# Antibody Fv variants against FtsZ-localized protein A

The surface covered by this antibody Fv consists of several strands, a polar loop and an adjoining helix on the GST N-terminal domain of FtsZ-localized protein A from Caulobacter vibrioides. All structures and binding outcomes described here are computed, and none is an experimental measurement.

Target sequence: VERTLHHFPLDPASRQVRLALGEKRLPFVEMQVRYWEMPPEFTSLNPSGMPPVLVETKHQRNLVICETRAILEHIEETETEPP

Starting design: VH: EVQLVESGGGLVQPGGSLRLSCAASGFDFYNYRMNWVRQAPGKGLEWVGEINLKLVLYTTHYAESVKGRFTISRDDSKNSLYLQMNSLKTEDTAVYYCARQNNLIIPNQPNIDYDGPWGQGTTVTVSS VL: DIVMTQTPLSLSVTPGQPASISCKSSQSLVSDDGDNYLNWVLQKPGQSPQRLIYEASNRDSGVPDRFSGSGSGTDFTLKISRVEAEDVGVYYCMQDYSPLTFGQGTKLEIK

In silico complex, binder last:
Amino acid sequence: VERTLHHFPLDPASRQVRLALGEKRLPFVEMQVRYWEMPPEFTSLNPSGMPPVLVETKHQRNLVICETRAILEHIEETETEPP
Amino acid sequence: EVQLVESGGGLVQPGGSLRLSCAASGFDFYNYRMNWVRQAPGKGLEWVGEINLKLVLYTTHYAESVKGRFTISRDDSKNSLYLQMNSLKTEDTAVYYCARQNNLIIPNQPNIDYDGPWGQGTTVTVSS
Amino acid sequence: DIVMTQTPLSLSVTPGQPASISCKSSQSLVSDDGDNYLNWVLQKPGQSPQRLIYEASNRDSGVPDRFSGSGSGTDFTLKISRVEAEDVGVYYCMQDYSPLTFGQGTKLEIK
Repeated sequence: VERTLHHFPLDPASRQVRLALGEKRLPFVEMQVRYWEMPPEFTSLNPSGMPPVLVETKHQRNLVICETRAILEHIEETETEPP
Repeated sequence: EVQLVESGGGLVQPGGSLRLSCAASGFDFYNYRMNWVRQAPGKGLEWVGEINLKLVLYTTHYAESVKGRFTISRDDSKNSLYLQMNSLKTEDTAVYYCARQNNLIIPNQPNIDYDGPWGQGTTVTVSS
Repeated sequence: DIVMTQTPLSLSVTPGQPASISCKSSQSLVSDDGDNYLNWVLQKPGQSPQRLIYEASNRDSGVPDRFSGSGSGTDFTLKISRVEAEDVGVYYCMQDYSPLTFGQGTKLEIK
């Protein structure tokens, strides 16, 4: 599973998600989003238009998880990989 | 109406280069994984490569037969997909198609599959 | 790479009769959610390919209901309940569980 976190560094909710991924030792790549510019590829996926947004890629599919609480619950439910 | 139109095919000698284009219209191009698929004369379909969304950093993958020689790129502002083909070989002779692939899963939204029509294809002939 | 094997490679059918095409994959195409990432594609003479079936059993918009797909895991079947003249062409199974691969194709002809 490949993970991309769409975030903004000064956003507290983005920080929560980053920390949760780190606690579970789940690898991810970060993309900063200038959400105030309303980029269409971001706003079309996300009703709030706000970070964070987590994207997990598996089996030719991109699962888009919006809303901080949903992302945190998803991370909590994620089983850590065996070494 | 969803449309994909390939162009840029032609006759080229072995070792040459050619750049194919795919012009997209009628849909939000930036939301789709895009594929190049080819068909040699009288043969079946063969996947060439793919390019993913900006959302996942435009990652690309290639069939082993073209890796290192072909490069896929896209320009979302122009609704365009490209295939740069270098070091062409006679076995690259084929009709080349572009095809979109709907691969986004968004919870709480209807899962409407919009995989669309393939383009009409553009012919590449590699011959001395 | 996931290898897709189709049988038969050629099929000649009397109009109005059923047809059946088998596709086997070298590994399971089942996602964690239980979806089978197997598609059926038709290429009519002189035309580009068009998808008929996605996720093993779902018809694309505009595809007649005489086409049906079934199967799971590694074994899949496309059935045409009553073949019509417009159904001639080459049928491919295609997996999108990993980077796309296609079966060899099954040429359907009217006899």

Numbering runs sequentially along each chain and follows no antibody scheme. Binder residues are marked heavy or light, and unmarked residues belong to the target. Each mutant is made from the template, the best design so far, beginning with the starting design.

1. The first mutant has lysine in place of heavy Arg33, tyrosine in place of heavy Glu50, isoleucine in place of heavy Lys54 and phenylalanine in place of heavy Leu55. In the template, the arginine hydrogen-bonds to Gln60, the glutamate grazes it, the lysine forms a salt bridge with Glu41, and the leucine rests against His6, Leu45 and Val55. The mutant is predicted to bind worse. Both new residues near Gln60 hydrogen-bond to it, but the isoleucine trades the salt bridge for contact with Met31, and the phenylalanine leaves Val55 for Glu41. Lost charge pairing and disturbed CDR-H2 packing may both contribute.

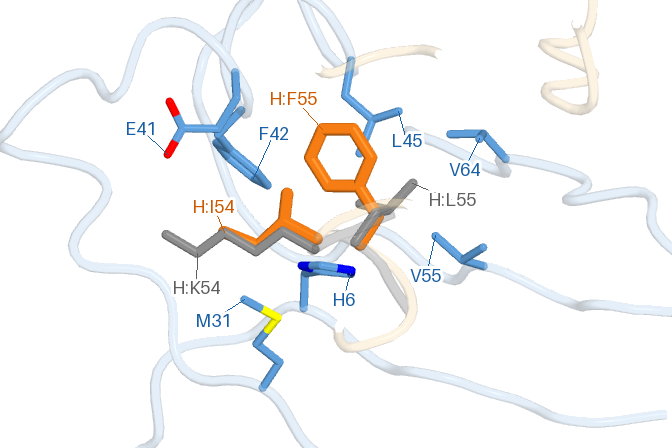
Phenylalanine in place of heavy Leu55 and isoleucine in place of heavy Lys54 near His6, Met31, Glu41 and Leu45, with old side chains gray, new ones orange and target residues blue. Each close-up shows one of several predicted models, with close polar atoms joined by dashes; some don't hold up in repeat predictions, and the text doesn't count them.

2. Leucine goes in place of heavy Ile106, which brushes Leu45 and Val64, and glutamine in place of light Tyr37, which lies against His59 and Arg61. Predicted binding is about the same, and the template stays. The leucine packs against Val64 and the glutamine hydrogen-bonds to the His59 backbone, while light Asp96 loses its bonds to Arg61. Gains and losses may cancel.

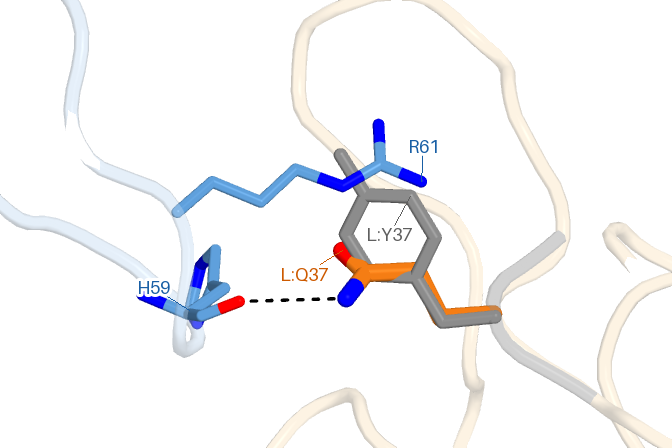
Glutamine in place of light Tyr37, beside His59 and Arg61.

3. This mutant carries threonine in place of heavy Leu104, which skims Leu45, Asn62 and Val64, and tyrosine in place of light Asp96, a salt-bridge partner of Arg61. The pair is computed to be unfavorable. The threonine hydrogen-bonds to Asn62, but the tyrosine lets go of Arg61 and hardly reaches Gln60. Mutant 2 loses the same bridge at no net cost, so the ring's bulk or the threonine may also matter.

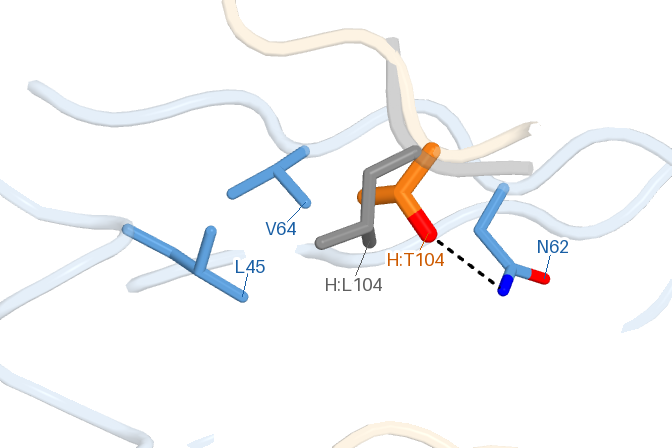
Threonine in place of heavy Leu104, with Leu45, Asn62 and Val64.

4. CDR-H3 receives aspartate in place of heavy Asn103 and tyrosine in place of heavy Ile105. Both old residues lean on Arg61, and together they pair with the backbone of Asn62 and Val64. The change is computed to be roughly neutral and is not kept. Their packing against Arg61 goes, as does the light Asp96 salt bridge, but the backbone pairing survives and light Tyr37 gains a hydrogen bond to Arg61. Reliance on main-chain bonds probably makes these positions tolerant.

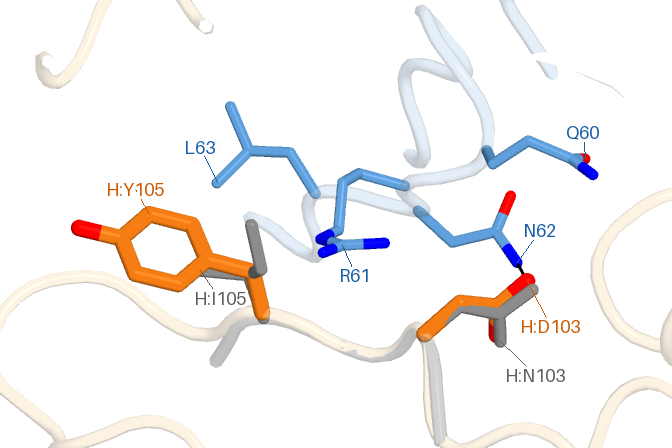
Aspartate in place of heavy Asn103 and tyrosine in place of heavy Ile105, along Arg61, Asn62 and Leu63.

5. Tyrosine stands in place of heavy Glu50, heavy Leu57, light Asp32 and light Asp96. The glutamate grazes Gln60, the leucine covers Val29 and Met31, and the aspartates pair with Lys58 and Arg61 respectively. This mutant is predicted to bind far worse. It yields no reliable model of the complex, so its contacts are unknown. Replacing acids with bulky rings plausibly suits the target's basic loop region poorly.

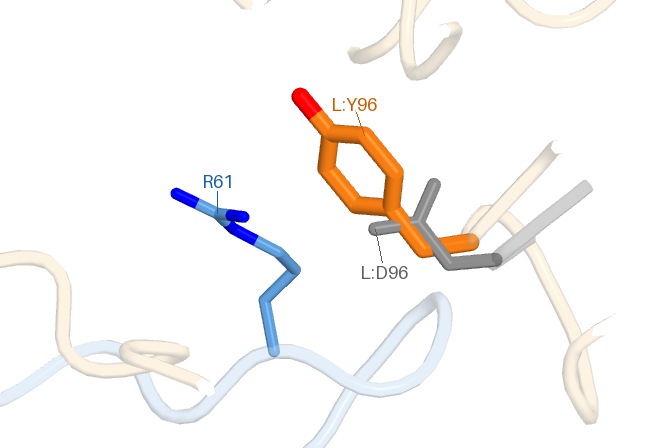
Tyrosine in place of light Asp96, with Arg61.

6. The mutations are isoleucine in place of heavy Tyr30, which sits on Pro40 and Glu41 in the helix, and glutamine in place of heavy Leu104, at the fringe of Leu45, Asn62 and Val64. The mutant is predicted to bind about as well as the template, which remains. The isoleucine keeps only Pro40 and the glutamine stays peripheral. Heavy Asn31 now reaches Ser44 and Leu45, perhaps offsetting the missing ring.

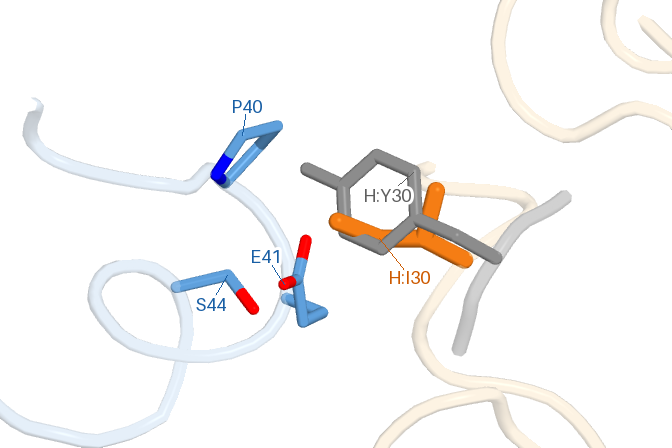
Isoleucine in place of heavy Tyr30, near Pro40, Glu41 and Ser44.

7. Threonine in place of heavy Arg33 accompanies leucine in place of heavy Gln101. The arginine packs and hydrogen-bonds with Gln60, whereas the glutamine only brushes Gln60 and Arg61. The result is computed to be slightly unfavorable. Neither new residue makes much contact, although heavy Glu50 moves against Gln60. Threonine is probably too short to fill the arginine's role.

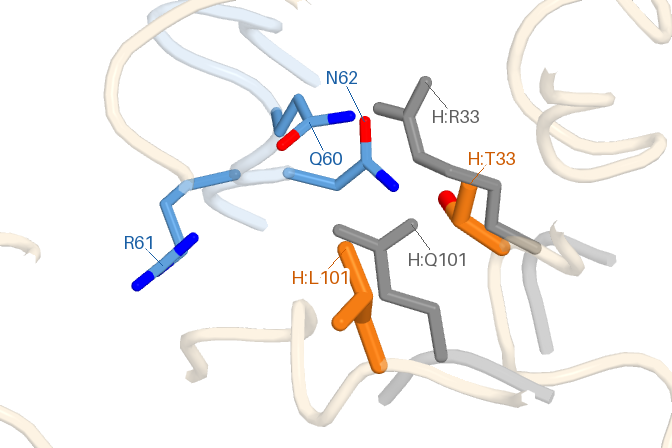
Threonine in place of heavy Arg33 and leucine in place of heavy Gln101, with Gln60, Arg61 and Asn62.

8. Here arginine is in place of heavy Lys54, the partner of Glu41, and glutamate in place of heavy Asn103, which touches Arg61 and hydrogen-bonds to Asn62. The mutant is predicted to bind worse. The arginine retains the salt bridge, and the glutamate adds one with Arg61 while giving up the side-chain bond to Asn62. Heavy Leu55 shifts from Val55 to Glu41. These contacts do not clearly explain the decline.

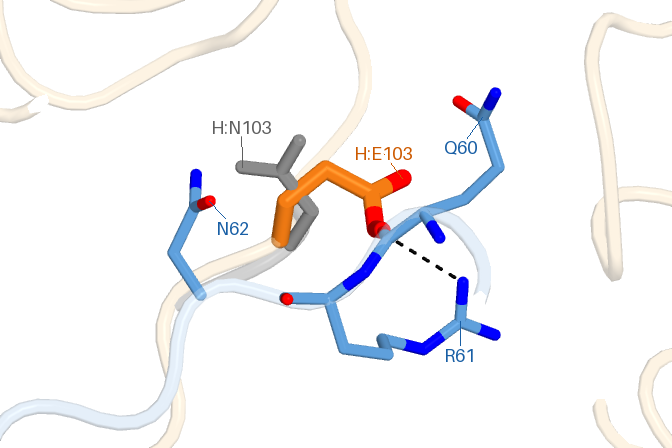
Glutamate in place of heavy Asn103, beside Gln60, Arg61 and Asn62.

9. Isoleucine goes in place of heavy Leu55, which contacts His6, Leu45 and Val55, and leucine in place of heavy Ile106, which just reaches Leu45 and Val64. The exchange is computed to be favorable, and both mutations enter the template. Heavy Ile55 keeps the backbone hydrogen bond to His6 and packs against His6, Glu41 and Leu45, while heavy Leu106 settles onto Leu45 and Val64. Heavy Asn31 also gains a bond to Ser44. Altered branching likely improves the hydrophobic fit around Leu45, though neither mutation is tested alone.

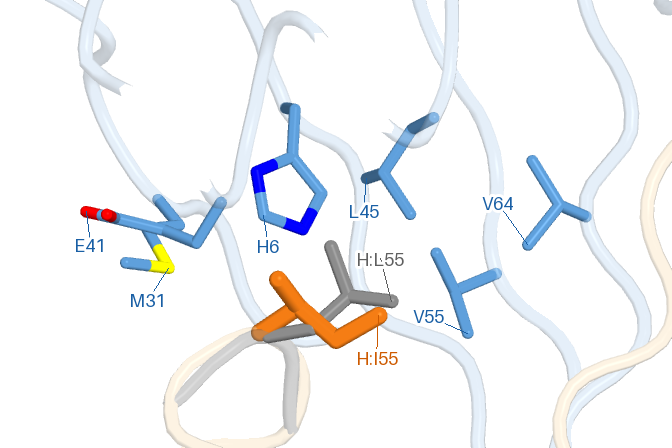
Isoleucine in place of heavy Leu55, among His6, Glu41, Leu45 and Val55.

10. The light chain takes glutamine in place of light Tyr37, which rests on His59 and Arg61, and serine in place of light Pro99, in marginal contact with Gln60. This mutant is predicted to bind slightly worse. The glutamine hydrogen-bonds to Arg61 and the serine backbone to Gln60, but heavy Arg33 and heavy Asn103 lose their hydrogen bonds to Gln60. The new polar contacts may come at the expense of existing ones.

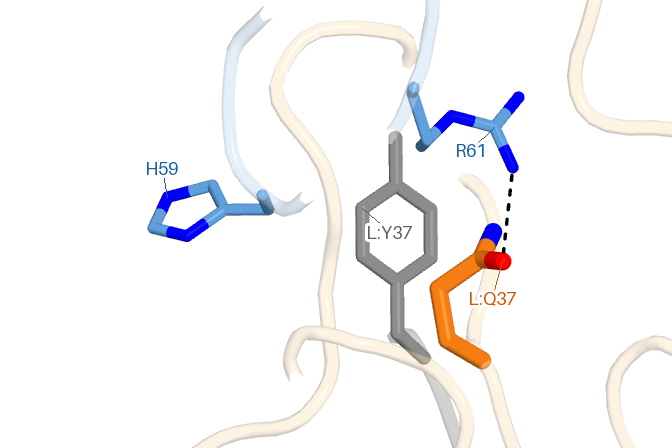
Glutamine in place of light Tyr37, with His59 and Arg61.

11. CDR-H1 has phenylalanine in place of heavy Tyr30, which covers Pro40 and Glu41, and leucine in place of heavy Asn31, which hydrogen-bonds to Ser44. Predicted binding hardly changes, and the template is retained. The phenylalanine preserves the ring contacts, while the leucine merely grazes Ser44. Neither the tyrosine hydroxyl nor the Ser44 bond appears essential.

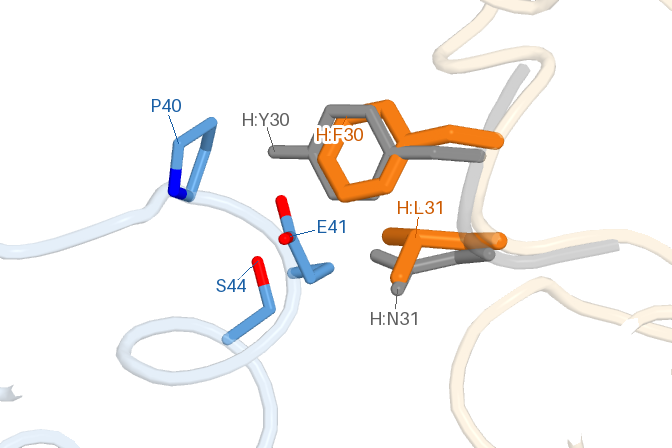
Phenylalanine in place of heavy Tyr30 and leucine in place of heavy Asn31, by Pro40, Glu41 and Ser44.

12. Histidine in place of heavy Arg33 comes with leucine in place of light Ser98. Both old residues face Gln60, the arginine bonded to it and the serine in faint contact. The pair is computed to be strongly unfavorable. The Fv cannot be placed on the target with confidence, so poor accommodation of a ring or a branched hydrophobe near Gln60 is only a conjecture.

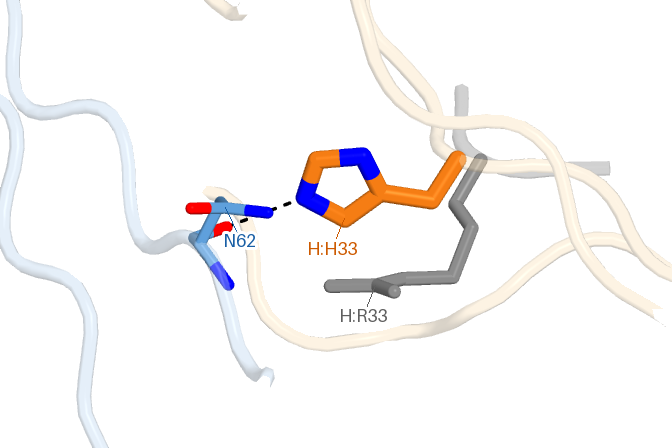
Histidine in place of heavy Arg33, with Asn62 and with the old binder overlaid on the new pose.

13. This mutant combines glutamine in place of heavy Tyr30, asparagine in place of heavy Glu50, and tyrosine in place of both heavy Lys54 and heavy Gln101. The old ring lies on Pro40 and Glu41, the lysine touches Met31 and pairs with Glu41, and the other two skim the loop at Gln60. The combination is predicted to bind far worse. Despite new hydrogen bonds to Gln60 and Arg61, the Pro40 contact and the Glu41 salt bridge disappear, and heavy Arg33 comes close to Arg61. A weaker hold on the helix and repulsion between the arginines are plausible causes.

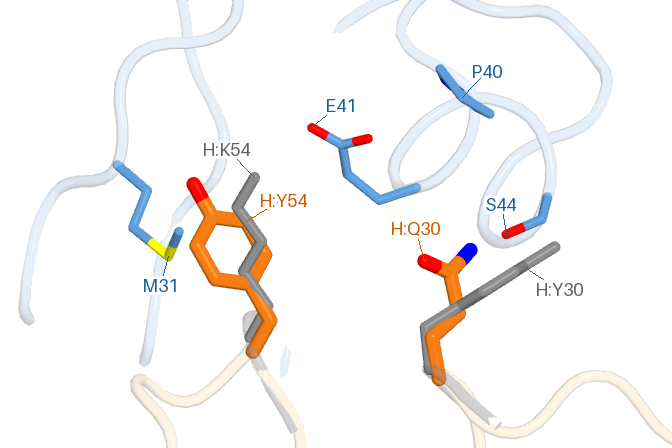
Glutamine in place of heavy Tyr30 and tyrosine in place of heavy Lys54, near Met31, Pro40 and Glu41.

14. Phenylalanine goes in place of both heavy Tyr30 and light Tyr97, isoleucine in place of heavy Leu53, and valine in place of heavy Leu106. In that order, the old residues cover Pro40 and Glu41, hydrogen-bond to His59, brush Asn62, and pack against Leu45 and Val64. The set is computed to be unfavorable. Both rings keep their packing and the isoleucine stays marginal, but the His59 bond is gone and the valine falls short of Leu45. Those losses are the likelier causes, since mutant 11 tolerates heavy Phe30.

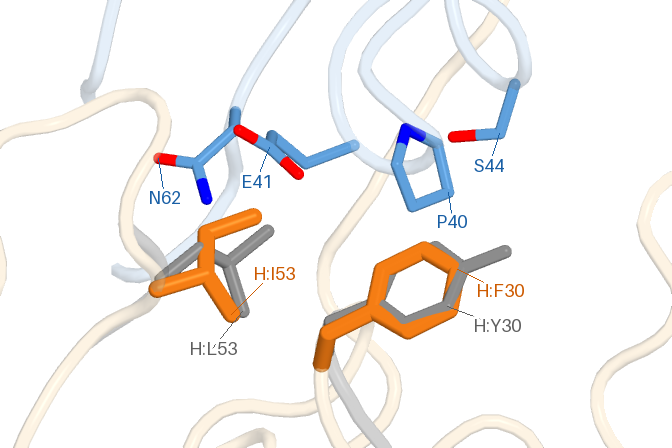
Phenylalanine in place of heavy Tyr30 and isoleucine in place of heavy Leu53, with Pro40, Glu41 and Asn62.

15. The mutations are methionine in place of heavy Arg33, glutamine in place of both light Val30 and light Tyr37, and serine in place of light Pro99. The arginine bonds to Gln60, the valine has no stable target contact, the tyrosine lies on His59 and Arg61, and the proline grazes Gln60. The mutant is predicted to bind better and becomes the template. Heavy Met33 and heavy His61 pack against Gln60, while light Ser98 and the light Ser99 backbone hydrogen-bond to it. Light Gln37 bonds to Arg61, and light Gln30 makes no lasting contact. Only heavy Met33 and light Gln30 distinguish this from mutant 10. A long, flexible, uncharged side chain may let the light chain close around Gln60 without putting positive charge near Arg61, though an indirect effect of light Gln30 remains possible.

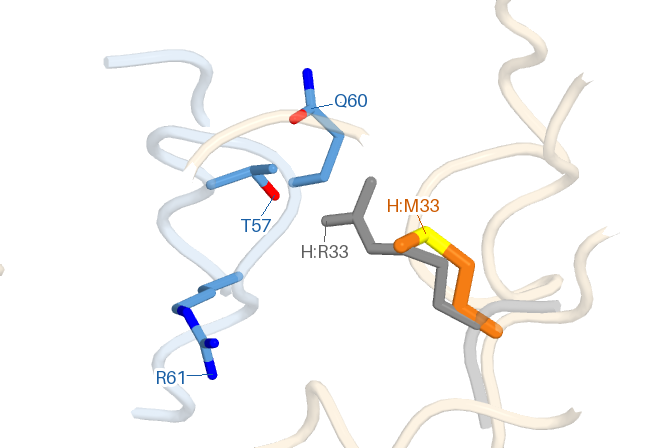
Methionine in place of heavy Arg33, near Thr57, Gln60 and Arg61.

16. Aspartate stands in place of both heavy Pro110 and heavy Tyr114, CDR-H3 residues with no persistent target contact. The change is computed to be slightly favorable and is carried forward. Neither aspartate engages the target, though heavy Asn103 regains its packing against Arg61. The contacts give no direct explanation, and loop shape or overall charge may be involved.

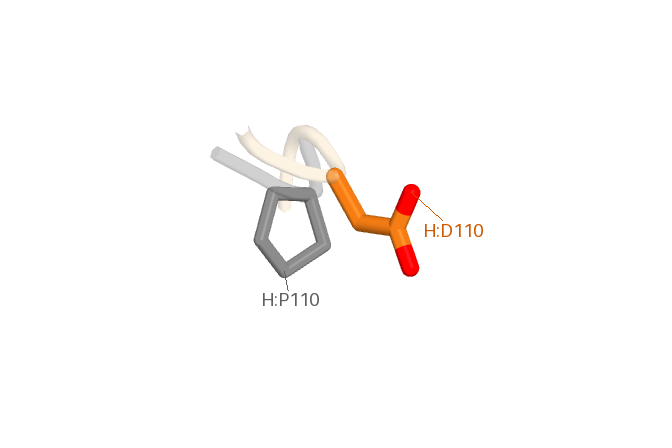
Aspartate in place of heavy Pro110, with no target residue close enough to draw.

Mutant 16 is the best design overall. It has a confidently modelled interface and is predicted to bind far better than the start. It carries heavy Met33, heavy Ile55, heavy Leu106, heavy Asp110 and heavy Asp114, along with light Gln30, light Gln37 and light Ser99.

Final design: VH: EVQLVESGGGLVQPGGSLRLSCAASGFDFYNYMMNWVRQAPGKGLEWVGEINLKIVLYTTHYAESVKGRFTISRDDSKNSLYLQMNSLKTEDTAVYYCARQNNLILPNQDNIDDDGPWGQGTTVTVSS VL: DIVMTQTPLSLSVTPGQPASISCKSSQSLQSDDGDNQLNWVLQKPGQSPQRLIYEASNRDSGVPDRFSGSGSGTDFTLKISRVEAEDVGVYYCMQDYSSLTFGQGTKLEIK

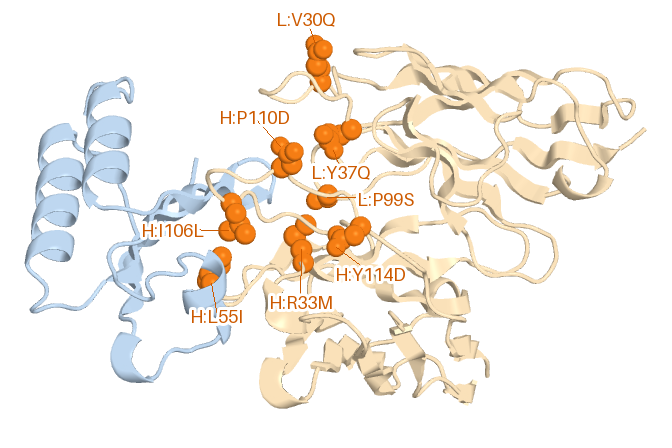
The whole final complex, with the target pale blue, the binder pale orange and side chains that differ from the start as orange spheres.

The predictions favor a binder that pairs its CDR-H3 backbone, at heavy positions 103 and 105, with the target strand at Asn62 and Val64. Beside that pairing, they favor aliphatic side chains that reach Leu45, as heavy Ile55 and heavy Leu106 do together. The helix is held by heavy Lys54 opposite Glu41 and by an aromatic or aliphatic residue at heavy position 30 against Pro40. Around the target loop, the preferred arrangement has a long neutral side chain at heavy position 33, acids at light positions 32 and 96 facing Lys58 and Arg61, light Tyr97 bonded to His59, and small polar residues at light positions 98 and 99 beside Gln60. Light Gln37 and light Ser99 appear in an improved design only alongside heavy Met33 and light Gln30.

Because every mutant combines mutations, preferences at single positions are inferences. With that caution, the predictions argue against replacing heavy Lys54, shortening heavy Leu106, putting bulky rings in place of the light-chain acids, or bringing positive charge close to Arg61. An added hydrogen bond or salt bridge does not by itself ensure better predicted binding on this surface.